# Side-chain swaps in a minibinder against a DUF4878 protein

A surface that mixes greasy and polar groups poses a double problem: a binder must cover the hydrophobic parts while finding partners for nearby charges and backbone atoms. This site, on a DUF4878 domain-containing protein from Micromonosporaceae, offered a helical face with methionines and alanines, bordered by acidic side chains and loops. Both the structures and the binding effects described here are model predictions, and experiments might show otherwise.

Target sequence: MRAMIRKAMIVMPLFVFSLAACGSNADKPETSPSSTSPTPAAAVASEAAPSPSAQAPSEEAALRQAVVAYSDAFLDAKPTVGYELFSARCKERVTLSEFTGMLTAAKQMYGKAMPIKTFEAQISGDLARVTYTYDVPALNQNKEPWVREDGKWKQDDC

Starting minibinder, 94 residues: MRRLSRSMLKRMLRYLRQIFPGAPGVRRDLAALLRTMNAAEAIAIFQALGRFVAEDRRGRPAPPREIVPRLSPEVRARLRKAIRALRRARRRAR

Folding the sequences together gives this model.
Amino acid sequence: MRAMIRKAMIVMPLFVFSLAACGSNADKPETSPSSTSPTPAAAVASEAAPSPSAQAPSEEAALRQAVVAYSDAFLDAKPTVGYELFSARCKERVTLSEFTGMLTAAKQMYGKAMPIKTFEAQISGDLARVTYTYDVPALNQNKEPWVREDGKWKQDDC
Amino acid sequence: MRRLSRSMLKRMLRYLRQIFPGAPGVRRDLAALLRTMNAAEAIAIFQALGRFVAEDRRGRPAPPREIVPRLSPEVRARLRKAIRALRRARRRAR
């Protein structure tokens, strides 16, 4: 059987780069001094907060659990459960009736819940951006905003 | 005069792109329609498209009609035209 190879893989980002090289003599020692450090046995130093790219594991786990719960409610068309995971701001912008209609249509299109395939999070205080994927790319969410309200993570993309 | 949120509209349009990859003109027409309606009408159209997909997957001829009566005659005609075009596009994509 002859397979017609239909590869329309033409992704052409048009990037316009303008280079303005502005050289200024600034002598600065930008060497990162690796300070060898105090022994862990005696130091009671306040460490600087970790890099923003990494949060404490318990916070990321809590966020992941909330995102999984939202995803399951969404894809199984359980709108009251999913709506309780909306931020207060999103509840003002999206009604339960509108959310219900969206979930009903999505379930008819895809038929069943799908597990999240990959998950990434960038957490900064009470704000987060989550990226999660599925075997169906239309369901993927990229940098979806989440907010922590009253100790609980809420979906804030509205 | 309540409009659909931008996030929900964006999600609807992404779903249409995945389901009907060979029909960019039809998707553009549906996007324009969805942007001009109140939220209840936009949801009703999206539900009709969801039923169309479900019935098409089952080999059945048409979406259920109970959602269509909530739309004005003009909107119903545009939706039916879009559904016929989507059926043609799905046959070409096989």

The binder met the site mainly through its first and third helices. Each mutant carried one swap and was compared with the reference, the best design up to that point, which changed only when a mutant surpassed it.

## Q18E

Q18E, in the binder's first helix, was predicted to be harmless but no help. Gln18 had rested on target Ala138. Glutamate kept that contact and also packed against and hydrogen-bonded to target Tyr110, yet the extra contacts brought no net gain.

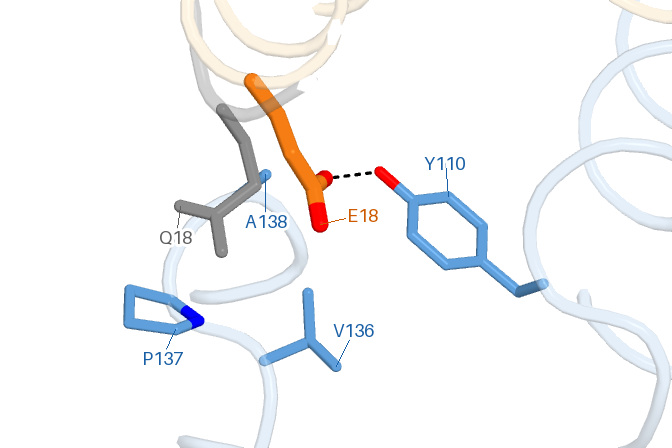
Q18E near target Tyr110 and Ala138, with the old side chain in gray, the new one in orange and target residues in blue. Throughout, dashed lines are the polar contacts of just the one model drawn; the text follows the consensus of the predictions, so the two can differ.

## R2L

The predicted effect of R2L, in the binder's N-terminal loop, was strongly negative. Arg2 had formed a salt bridge with target Glu98 and a hydrogen bond to the backbone of target Arg93. Leucine's side chain can do neither, and it found no lasting partner. Binder Ser7 also lost hold of target Asp157, suggesting that the arginine anchored this end.

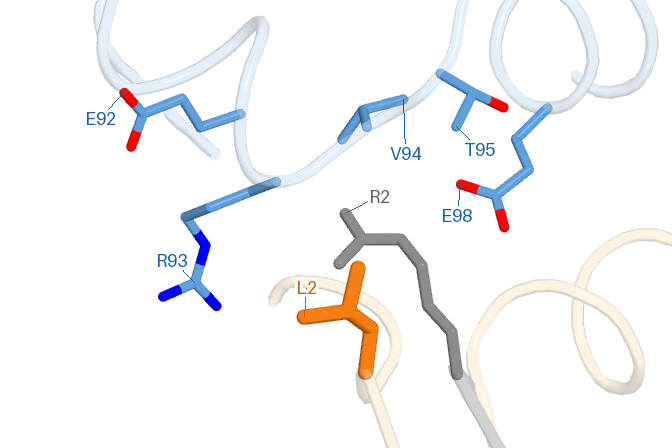
R2L beside target Arg93, Thr95 and Glu98.

## R51M

R51M, in the third helix, gave a poorer predicted binder. The backbone of Arg51 had hydrogen-bonded to target Gln108, which methionine only grazed, and binder Arg14 lost its bond to the backbone of target Asn140. Since the bond at position 51 came from the main chain, the side chain's influence was probably indirect.

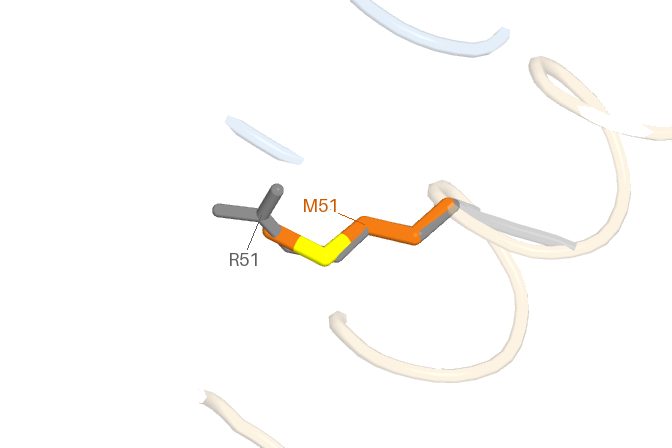
R51M, with the old binder superimposed on the new pose.

## M8F

M8F, in the first helix, was predicted to strengthen binding, and this mutant became the reference. Met8 had lain against target Val94, Glu98 and Met102. Phenylalanine kept Met102 and reached target Phe74 and Ala106, while binder Ile43 gained contact with Met102. A broad, rigid ring plausibly filled this hydrophobic patch better than a flexible chain.

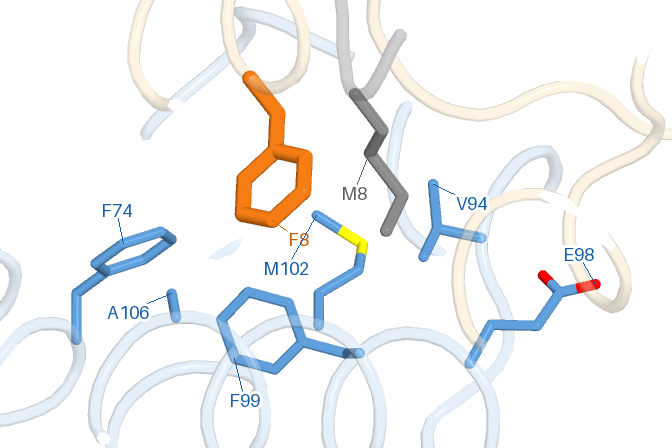
M8F among target Phe74, Val94, Met102 and Ala106.

## I43N

Predicted affinity was much lower with I43N. Ile43, in the third helix, had covered target Glu98, Gly101 and Met102. With asparagine, the binder could not be placed reliably. Glycine leaves a flat spot on a helix, and a polar amide was probably a poor cover for it.

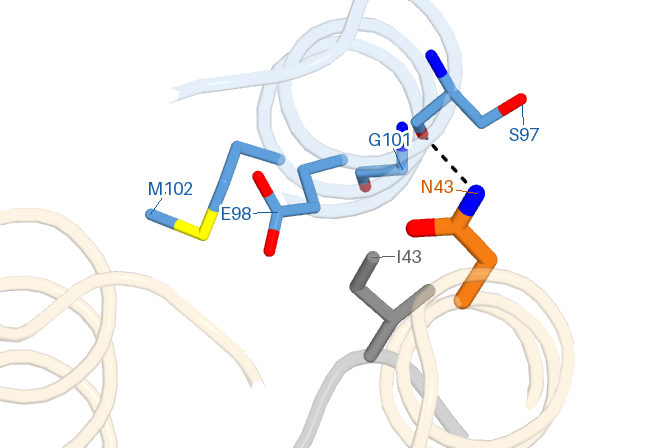
I43N near target Glu98, Gly101 and Met102.

## M12W

M12W was predicted to be harmful. In the reference, Met12 of the first helix touched target Ala106, whereas tryptophan spread across target Met102, Ala105, Ala106 and Met109. The wider contact did not explain the loss, though the bulky ring may have been awkward to accommodate.

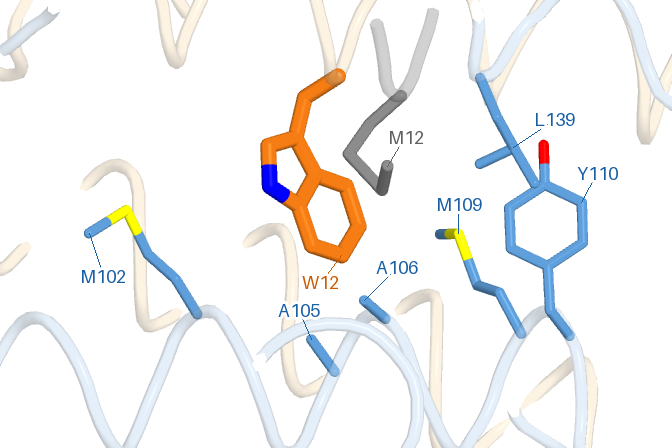
M12W facing target Met102, Ala105, Ala106 and Met109.

## M12F

M12F made a far poorer predicted binder. Phenylalanine leaned on target Met102 in place of Ala106, and binder Arg11 gained a salt bridge with target Glu144. Neither change accounted for so large a drop.

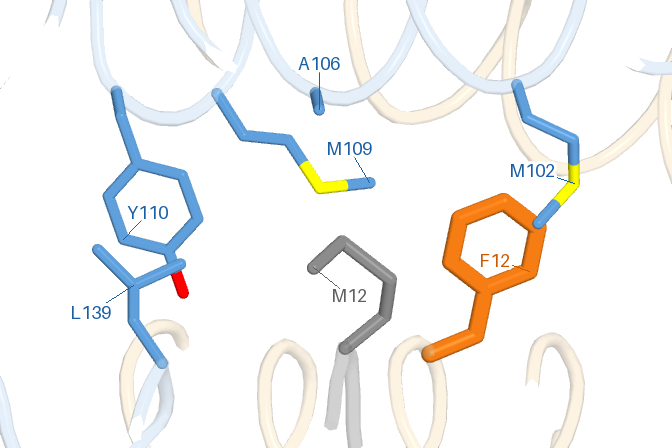
M12F near target Met102 and Ala106.

## R11Y

R11Y was predicted to weaken binding greatly. From the first helix, Arg11 had hydrogen-bonded to target Tyr134 and the backbone of target Leu139, and lain against target Gln141. Tyrosine traded these for packing on target Phe74, while binder Arg14 and Tyr15 let go of target Ala138. A new salt bridge from binder Lys10 to target Asp157 did not compensate. Arginine's reach and hydrogen-bond donors seemed better suited to this polar rim.

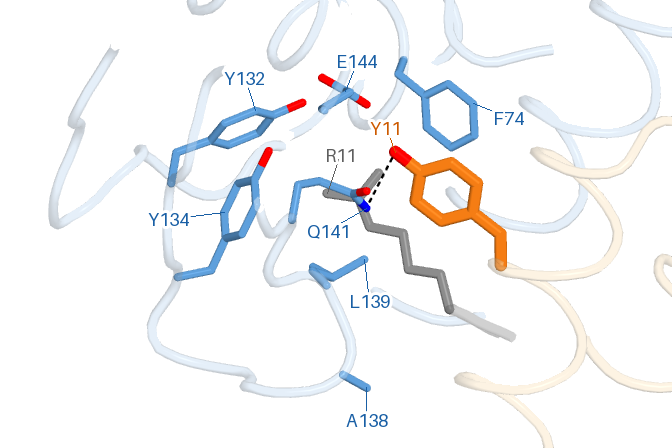
R11Y among target Phe74, Tyr134, Leu139 and Gln141.

## R57F

For R57F, in the third helix, the predicted effect was large and negative. Arg57 had hydrogen-bonded to the backbone of target Gln108 and Met109, near the end of a helix, where exposed carbonyls welcome a positive donor. Phenylalanine offered no such group and made no stable contact, and the binder shifted on the target.

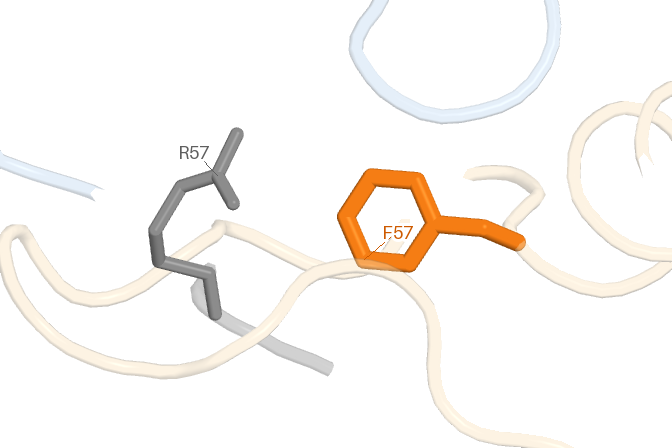
R57F, with the old binder overlaid on the new pose.

## Y15L

Y15L left predicted affinity far lower. Tyr15, in the first helix, had nestled among target Met109, Tyr110, Val136, Ala138 and Leu139. Leucine merely brushed Tyr110 and Ala138, so hydrophobicity without the ring's size and shape appeared insufficient.

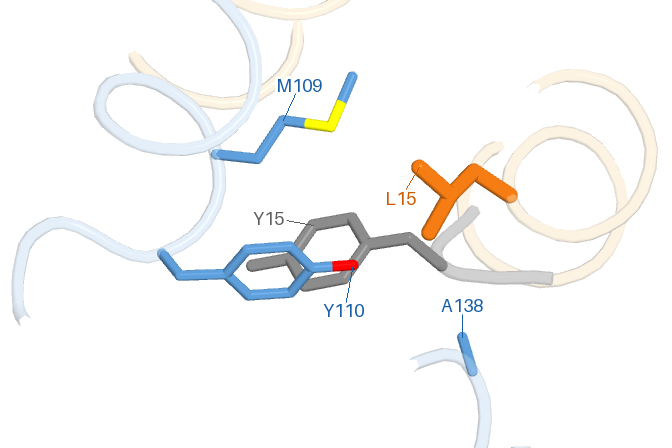
Y15L near target Met109, Tyr110 and Ala138, with the old binder overlaid on the new pose.

## R57M

The R57M mutant was a poorer predicted binder. Methionine is long and flexible like arginine, but it lost the hydrogen bonds to the backbone of target Gln108 and Met109 and settled on nothing else. Binder Tyr15 picked up a bond to the Met109 backbone without rescuing the mutant. As with phenylalanine, the missing guanidinium group was the likely cause.

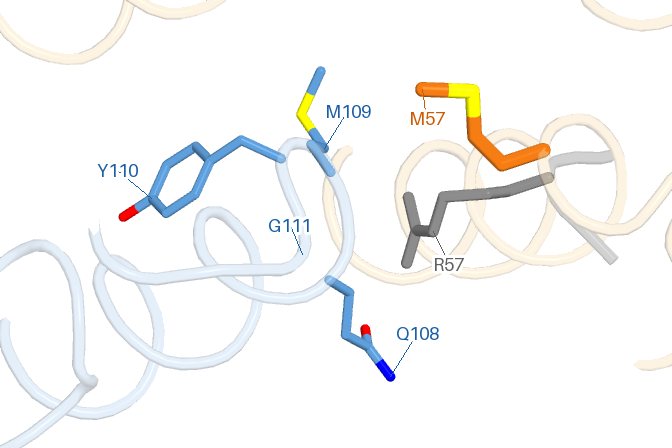
R57M beside target Gln108 and Met109.

## Y15K

Y15K was predicted to be very harmful. Lysine still lay along target Met109 and Tyr110 but gave up target Val136, Ala138 and Leu139, and new contacts elsewhere did not offset this. Like leucine, it apparently could not fill the space that the aromatic ring had occupied.

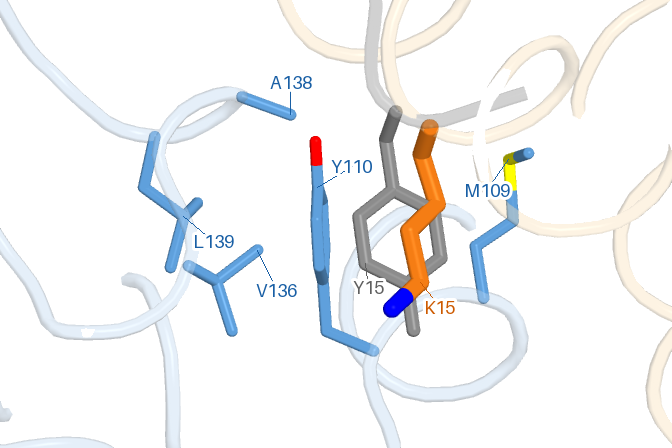
Y15K among target Met109, Tyr110, Val136, Ala138 and Leu139.

## F8A

With F8A, predicted affinity fell sharply. Removing the ring took away the side chain that had packed on target Phe74, Met102 and Ala106, and no dependable binding pose emerged. The order of phenylalanine, then methionine, then alanine suggested that this patch rewarded being filled.

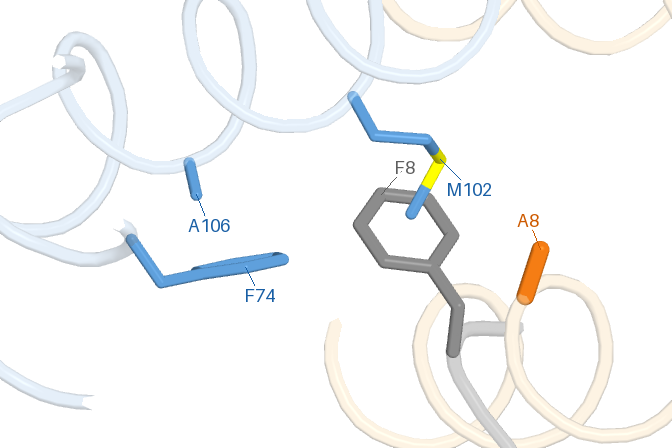
F8A facing target Phe74, Met102 and Ala106.

## Q18D

The predicted effect of Q18D was positive, and the mutant, which retained Phe8, became the reference. Gln18 had packed on target Ala138 and hydrogen-bonded to its backbone. Aspartate kept the packing, touched target Tyr110 and moved the hydrogen bond to that residue. Glutamate had made the same contacts earlier without benefit, so the bond alone was no explanation. The shorter chain may have held its carboxylate in place more easily.

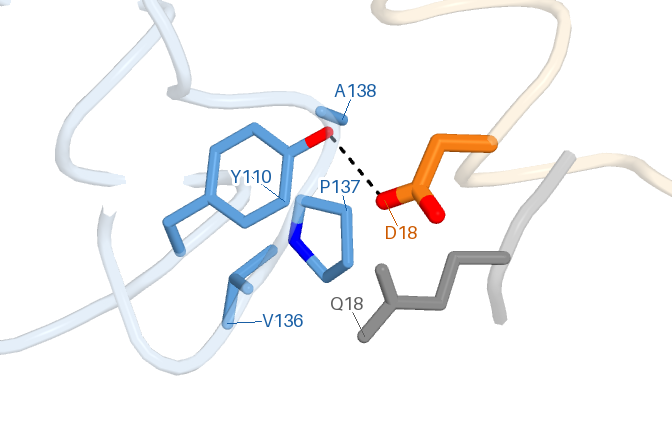
Q18D near target Tyr110 and Ala138.

## R51Q

R51Q left predicted affinity about the same and was not kept. Glutamine preserved the hydrogen bond from the binder's backbone to target Gln108, which methionine had lost. Position 51 thus seemed to accept a polar side chain without needing a charge.

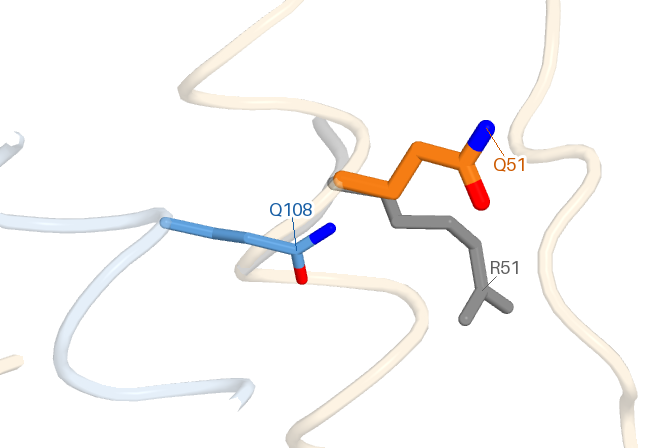
R51Q beside target Gln108.

## M12F alongside Asp18

Made in the new reference, M12F was predicted to be harmless, with no gain to justify keeping it. Here Met12 touched target Met102, and phenylalanine extended this to target Ala105, Ala106 and Met109, while binder Arg11 and Tyr15 lost some packing. Only residue 18 distinguished this mutant from the earlier, much poorer M12F. The effect may depend on context, though the contacts did not show why.

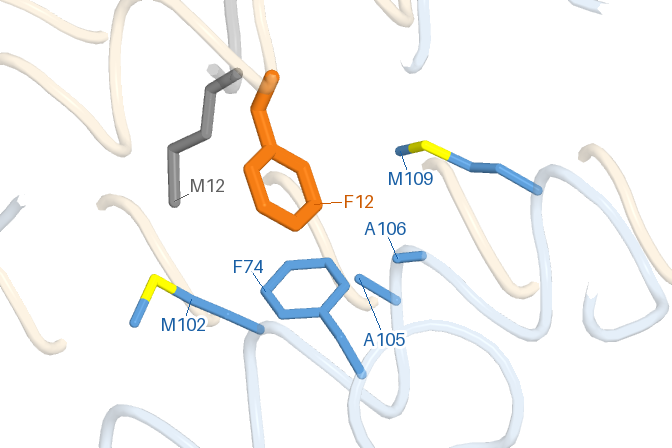
M12F facing target Met102, Ala105, Ala106 and Met109.

## I43R

I43R was predicted to weaken binding severely. Although target Glu98 lay nearby, arginine formed no lasting contact to replace isoleucine's packing on target Glu98, Gly101 and Met102. The binder moved, and its Arg2 lost the salt bridge with Glu98. Together with asparagine, this pointed to a need for compact, nonpolar packing.

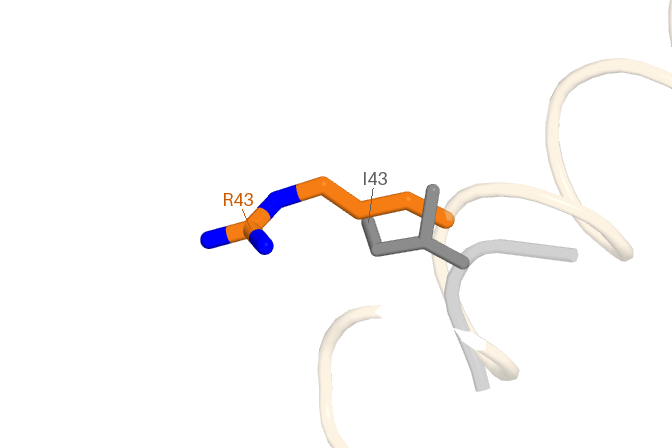
I43R, with the old binder superimposed on the new pose.

## D18E

Predicted affinity was lower after D18E. Glutamate stayed on target Ala138 but lost aspartate's packing and hydrogen bond with target Tyr110, and binder Ile19 also slipped off that tyrosine. The charge was unchanged, which again suggested that side-chain length mattered.

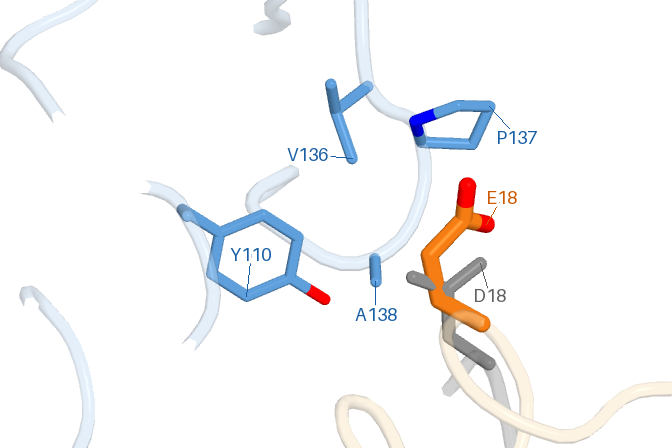
D18E near target Tyr110 and Ala138.

## The resulting design

The best design combined M8F and Q18D. It was a far better predicted binder than the starting one, and its interface was modelled with confidence.

Final sequence: MRRLSRSFLKRMLRYLRDIFPGAPGVRRDLAALLRTMNAAEAIAIFQALGRFVAEDRRGRPAPPREIVPRLSPEVRARLRKAIRALRRARRRAR

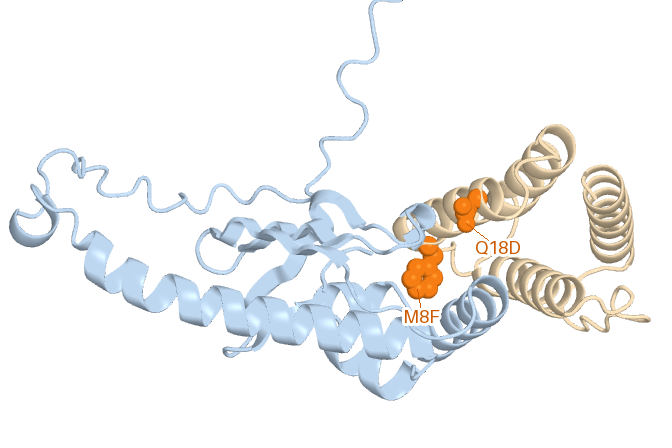
The final complex, with the target in pale blue, the binder in pale orange and the side chains that differ from the start as orange spheres.

## What this target asks of a binder

The predictions favored a hydrophobic center built around target Met102 and Met109. That meant an aromatic ring at binder position 8, tyrosine at 15 and a compact nonpolar side chain at 43. Binder Phe46 and Val53 also packed there but were never varied. Methionine sufficed at position 12, where aromatic rings brought no predicted gain and sometimes a loss.

Around the rim, the predictions favored polar groups of the right length: binder Arg2 for target Glu98, Arg57 for the backbone of target Gln108 and Met109, and the short Asp18 for target Tyr110. Arginine was also preferred at binder position 11, although its partners varied between models, and position 51 accepted arginine or glutamine. They argued against shrinking the central rings, putting polar groups at position 43 or replacing the rim arginines with hydrophobic residues, and they gave no reason to trust a swap merely because it added contacts.